The target is the nucleoid-associated protein HG453_002105 from a Clostridiales bacterium: MGRGFQSGMGGFGGINMNQLMKQAKKMQEEMEKTQEDLASKVFESTAGGGAISVKANGKKQITEIKLEKDVVDPDDVEMLEDLIMTCINDVMSKIDSASNAEFGKYNIPGLGL

The starting design is an 82-residue minibinder: SREEARELKEEAEELIEAIEERLEELAERDGESDDIRFLKRYVRSLKRRVEDVTGGDPEGLYAAFVSHLDLLLIIADAFLAQ

The two are predicted to dock like this:
């Protein structure tokens, strides 16, 4: 694994340990703030042509599952389970996409990243 | 691509292990300063986030986490060199 570090650690154009720690604290704080902002948002997915819907918040907590009566078949529980899993996985992917829009912007100054 | 996402996830996992090892070595050598405690908390948060990625844009998420982890490894190595 590469360290991703230029040969001039003390030569980050004069960047020292205090500057590196300051940047880390800033990045960590922004990451936590982004997560808090996402936590109050509602994400929703559907499956089975809308017969199943799932809502979750940005903390990936499922807050609502709704099923249309016709999707419930006592003789085919596995299909219902698959539709629910598909819907849950899709809403989780939407949350990850929203997270990526916020987290993918950060670079380490002085490394050309 | 799905293969690129897998590679980035593995890189993130390797970085996490490398940083955790260095932070434990620093704690044994120097005691747990406020800076070491902060770095441990930060790595733990990133570890959880890497484990929680499910889909959507996994390559982008893993790349972002690797960027954070690269900085933490640089810092951990700099502490060890002191």
């Amino acid at each position: 694994m590469g360290r991703g570090f230029q040969s001039g650690m003390g030569g980050f154009g004069g960047i020292n340990m205090n500057q590196l720690m300051k940047q880390a604290k800033k990045m960590q704080e922004e990451m936590e703030k982004t997560q808090e902002d996402l936590a109050s948002k509602v994400f929703e997915s559907t499956a089975g042509g809308g017969a199943i819907s799932v809502k979750a918040n940005g903390k990936k907590q499922i807050t609502e599952i709704k099923l249309e009566k016709d999707v419930v078949d006592p003789d085919d529980v596995e299909m219902l389970e698959d539709l629910i899993m598909t819907c849950i996985n899709d809403v989780m992917s939407k949350i990850d996409s929203a997270s990526n829009a916020e987290f993918g912007k950060y670079n380490i100054p002085g490394l050309g990243l | 691509s799905r293969e690129e996402a897998r590679e980035l996830k593995e890189e993130a996992e390797e970085l996490i292990e490398a940083i955790e090892e260095r932070l434990e070595e620093l704690a044994e050598r120097d005691g747990e300063s406020d800076d070491i405690r902060f770095l441990k908390r930060y790595v733990r948060s990133l570890k959880r986030r890497v484990e929680d990625v499910t889909g959507g844009d996994p390559e982008g998420l893993y790349a972002a986490f690797v960027s954070h982890l690269d900085l933490l490894l640089i810092i951990a190595d700099a502490f060890l060199a002191q």

The site comprises a methionine-rich target helix, from M17 to Q35, and a second stretch running from helical D96, N100 and F103 to loop residue I108. The binder presents helices 2 and 3 and their connecting loop. All structures and binding outcomes here come from prediction, not measurement.

## Step 1: A78M

Binder A78, in helix 3, rests against target M17. With A78M, predicted affinity is essentially unchanged. Methionine also reaches target F12 and L20, but binder T54 loses its hydrogen bond to target D96. The starting design remains the current lead.

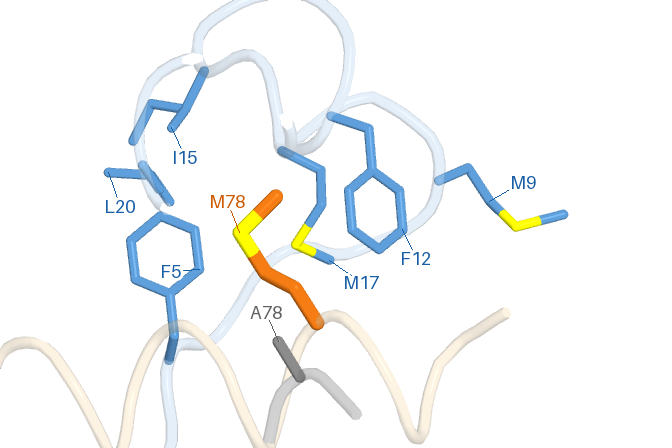
A78M near target F12, M17 and L20, with the old side chain gray, the new one orange and target residues blue. Here and below, any dashes link polar atoms that lie close in one sampled model; the text follows the consensus of the predictions, so the two can differ.

## Step 2: H68N

H68, in helix 3, lies against target M27 and M31. H68N ranks about the same and is not kept. Asparagine preserves both contacts, suggesting that the ring is dispensable.

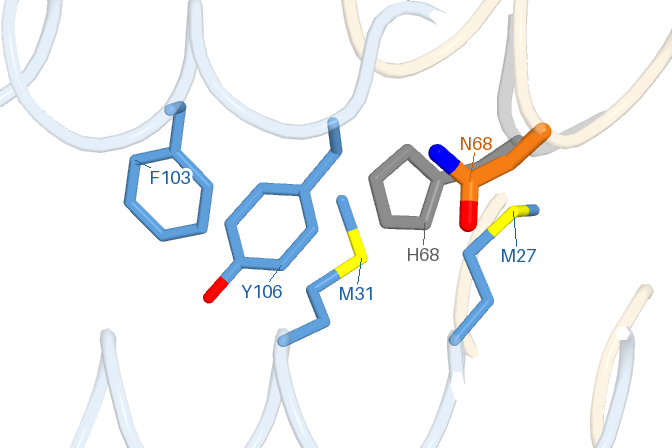
H68N beside target M27, M31, F103 and Y106.

## Step 3: E11Q, E14A, D77S

These substitutions remove acidic side chains from helices 1 and 3, none in steady contact with the target. The predicted effect is neutral, and they are dropped. Their replacements also stay clear of the interface.

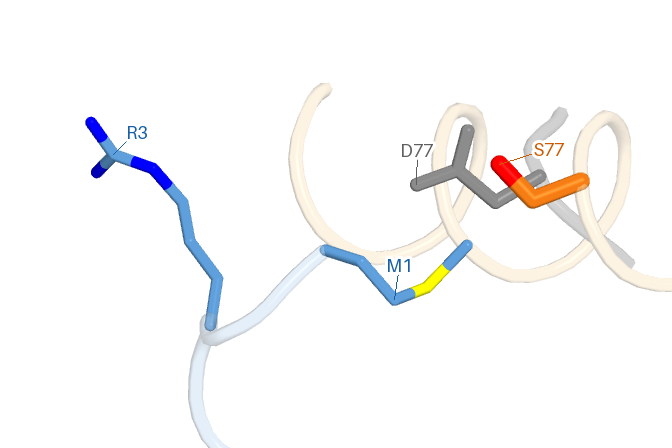
D77S with target M1 and R3.

## Step 4: E11V, D77E, F79M

E11 and D77 lie outside the interface, while F79, in helix 3, contacts target M17 and M21. Predicted affinity holds level, so the current lead stands. Binder M79 retains only the contact with target M17, and the other two positions gain none.

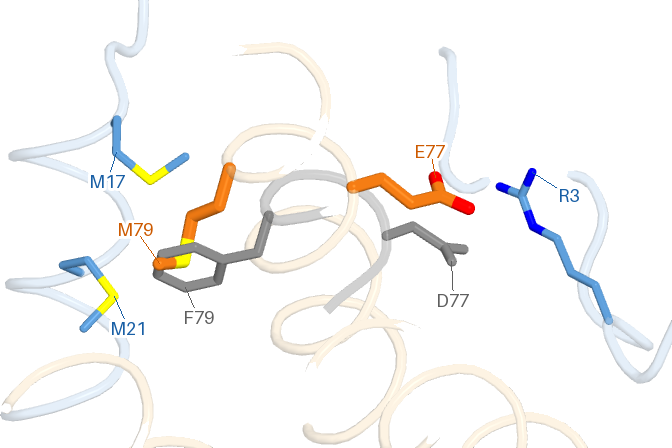
F79M and D77E with target R3, M17 and M21.

## Step 5: Y42F, L61A

Y42, in helix 2, packs against target A24, Q28 and M31. L61, in helix 3, meets target S99, N100 and F103. The pair is computed to be favorable and becomes the current lead.

Binder F42 adds target M27 to its partners, while A61 touches only target N100. The backbone at binder T54 and G56 now hydrogen-bonds to that asparagine. Losing the hydroxyl may suit the methionine-rich surface, and alanine may let the loop settle, but their contributions cannot be separated.

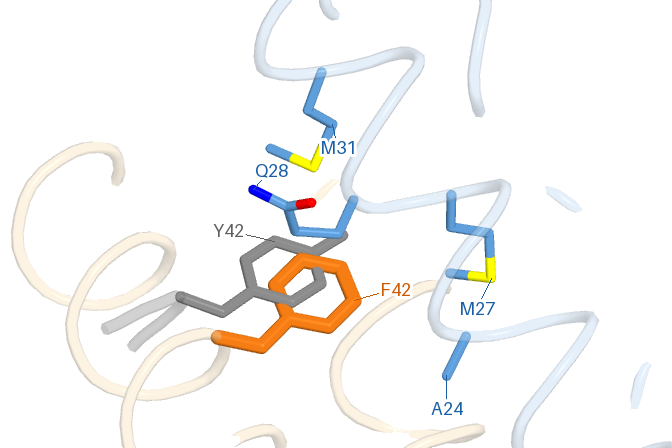
Y42F among target A24, M27, Q28 and M31.

## Step 6: T54S, P58A, H68N

Loop residue T54 hydrogen-bonds to target D96 and, through its backbone, N100. P58, in helix 3, grazes target N100, and H68 now contacts target M27, M31, Y106 and I108. Predicted affinity increases, and all three substitutions are carried forward.

Serine keeps both hydrogen bonds, alanine still grazes the target, and binder N68 packs only against target M27. These contacts do not explain the gain.

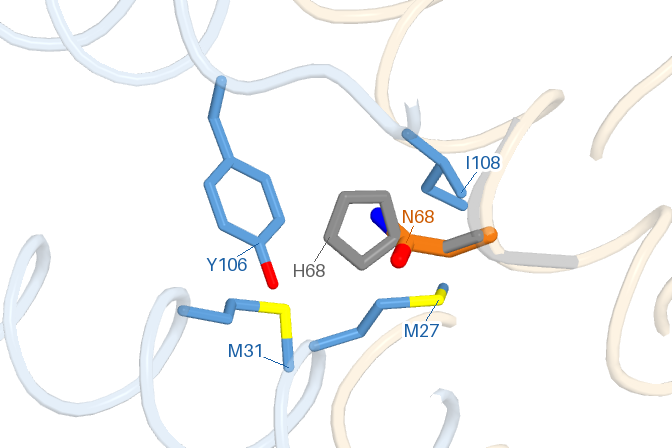
H68N with target M27, M31, Y106 and I108.

## Step 7: F42H, V53L

F42 covers target A24, M27, Q28 and M31, and loop residue V53 brushes target N100. This variant ranks worse and is discarded. Leucine reaches target D96, but histidine retains only Q28, and binder G56 loses its hydrogen bond. A polar ring plausibly suits the methionines less well, although either substitution could contribute.

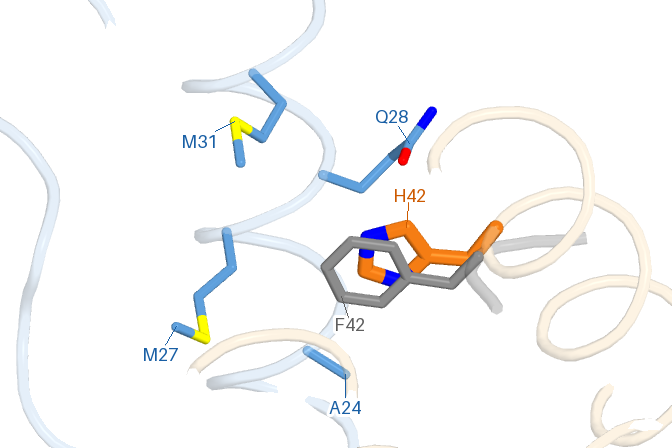
F42H facing target A24, M27, Q28 and M31.

## Step 8: F42Y, S54A, L71E

F42 sits on the methionine-rich helix, S54 bonds to target D96 and N100, and L71, in helix 3, contacts target Q23, A24 and M27. Predicted affinity decreases sharply, and no reliable binding geometry emerges. Tyrosine was accommodated in the starting design, so likelier causes are the lost serine hydroxyl and a charge placed against largely nonpolar residues.

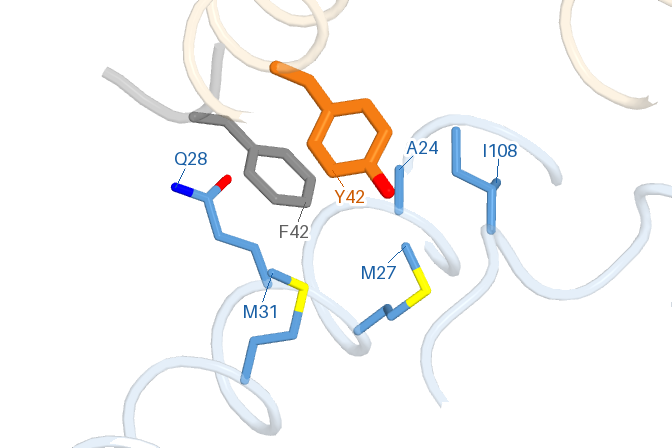
F42Y with target A24, M27, Q28, M31 and I108.

## Step 9: A61N

A61 rests on target N100. The predicted effect of A61N is strongly negative. Asparagine hydrogen-bonds to target N100 and reaches F103, but the binder shifts and S54 loses its backbone bond to target N100. Since leucine also fitted here, polarity is a likelier problem than size: the amide may compete with the loop for its partner.

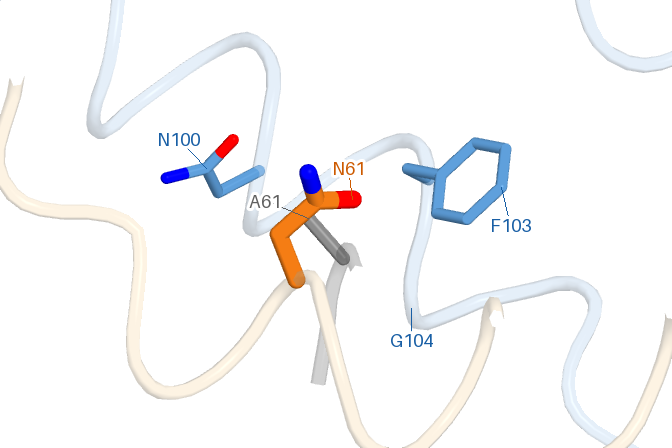
A61N beside target N100, F103 and G104.

## Step 10: S54Y, G60Y, I75V

S54 bonds to target D96 and N100. In helix 3, G60 skims target F103 and G104, and I75 packs against target L20 and M21. The combination ranks far worse. Binder Y54 lacks the bond to target D96, Y60 finds almost no contact, and the shorter V75 misses target M21. Both the polar and the nonpolar loss may matter.

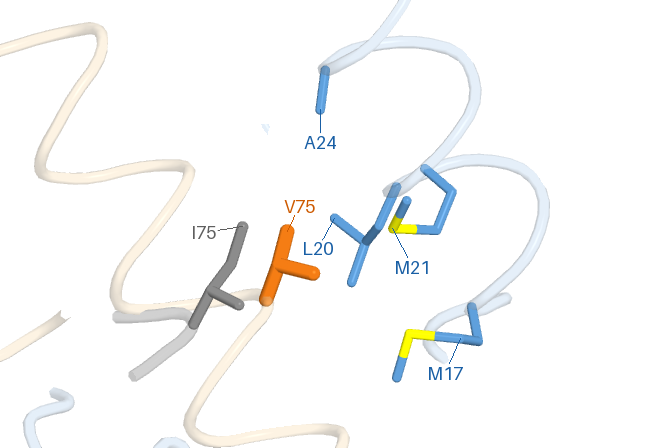
I75V near target M17, L20, M21 and A24.

## Step 11: D35Y, R49W, S67D

In helix 2, D35 touches target M21, while R49 hydrogen-bonds to target Q35 and lies against F103. S67, in helix 3, meets target I108. The set is computed to be highly unfavorable, and the binder cannot be placed with confidence. Bulky rings may crowd the interface, or aspartate may sit poorly against isoleucine.

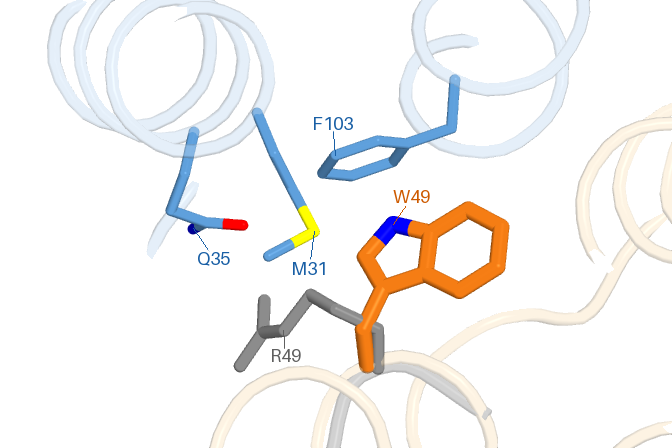
R49W, overlaid on the earlier design's pose, with target M31, Q35 and F103.

## Step 12: A58Y

A58 makes only glancing contact with target N100. With A58Y, predicted affinity decreases steeply. Tyrosine packs against that residue, but the binder moves, and its S54 and G56 both lose their backbone bonds to it. Binder A61 gains one, yet the large ring apparently displaces the loop.

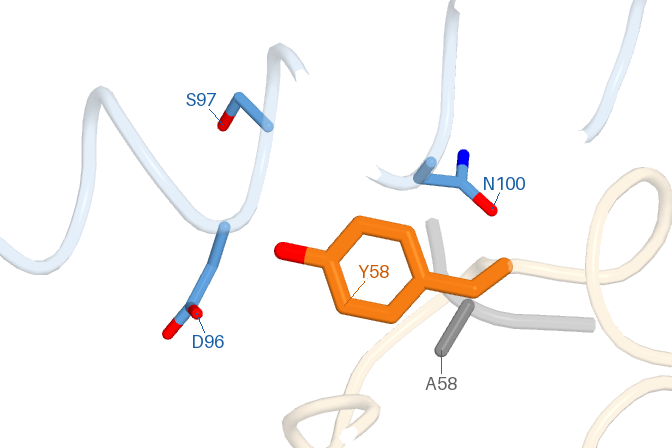
A58Y near target D96, S97 and N100.

## Step 13: A64M

A64, in helix 3, lightly touches target F103 and Y106. A64M leaves the ranking about level and is not adopted. Methionine packs against target Y106, so there seems to be room here, with little reward for filling it.

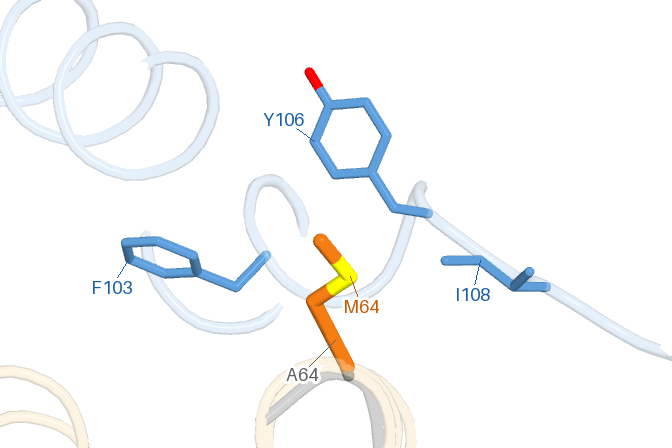
A64M with target F103, Y106 and I108.

## Step 14: F38L, L46E, A61S

In helix 2, F38 spans target M21, A24, K25 and Q28, and L46 contacts target M31. A61 adjoins target N100. The predicted effect is large and negative. Leucine loses target A24 and Q28, and glutamate scarcely reaches M31. Serine bonds to target N100 while binder G56 lets go, echoing step 9. Any of these changes could be responsible.

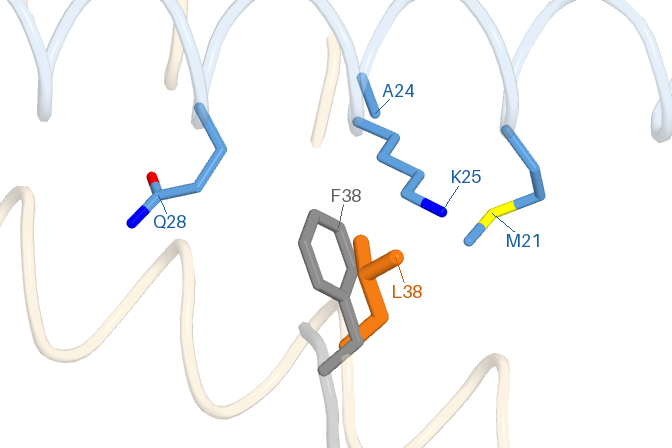
F38L against target M21, A24, K25 and Q28.

## Step 15: F79M

In the current lead, F79 contacts only target M17. F79M ranks better and is kept. Methionine holds the same partner, while binder R49 gains target M31, binder A64 gains target G104 and Y106, and binder L71 loses target M27. A flexible side chain may let the helices seat better. The same substitution brought no gain in step 4, so its value may depend on the surrounding sequence.

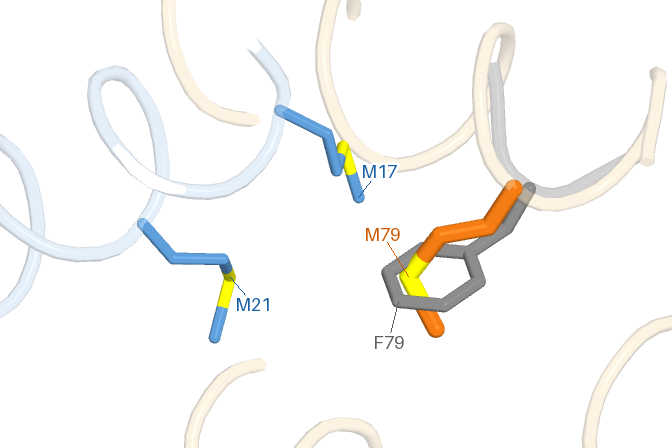
F79M beside target M17 and M21.

## Step 16: D35L, F42H, A58Q

D35 touches target M21, F42 contacts target A24, M27 and Q28, and A58 brushes target N100. Predicted affinity decreases greatly. Leucine and glutamine make much the same contacts as before. Histidine bonds to the backbone of target A24 but loses M27. This resembles step 7, though F42H is never tested alone.

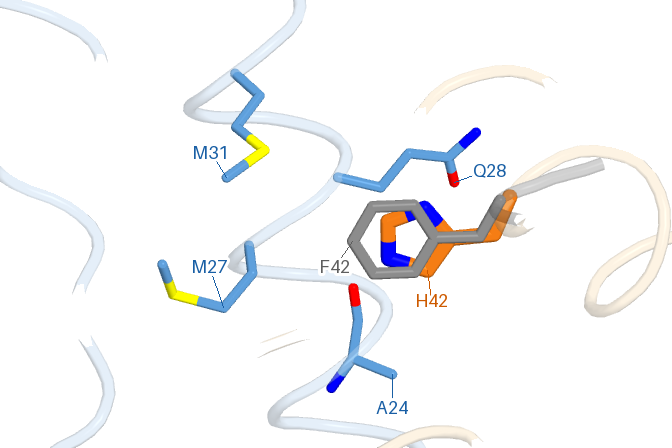
F42H with target A24, M27, Q28 and M31.

## What the target favors

The best design, from step 15, carries Y42F, T54S, P58A, L61A, H68N and F79M. It has a confidently modelled interface and far better predicted affinity than the start.

Its sequence is: SREEARELKEEAEELIEAIEERLEELAERDGESDDIRFLKRFVRSLKRRVEDVSGGDAEGAYAAFVSNLDLLLIIADAMLAQ

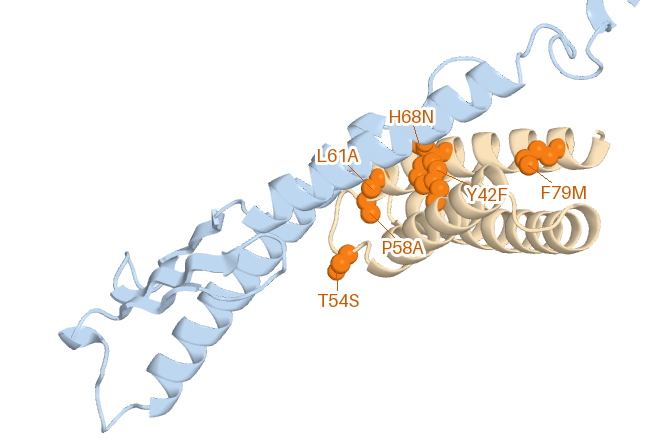
The final complex, with the target pale blue, the binder pale orange and side chains that differ from the start as orange spheres.

The predictions favor nonpolar cover for the target's methionine-rich helix: phenylalanines at binder positions 38 and 42, aliphatic L39, L46, L71 and I75, and flexible M79. Binder R49 bridges target Q35 and F103, while small polar S67 and N68 hydrogen-bond to the target's Y106 to I108 segment.

They also favor a small hydroxyl side chain at binder position 54 for target D96, with the loop backbone bonded to target N100 and alanines nearby at 58 and 61. The clearest things to avoid are a bulky ring at 58 and a polar amide at 61. Histidine at 42 and acidic residues at 46, 67 or 71 are suspect, though seen only in combinations. In these models, an added contact is worth little if it disturbs the existing ones.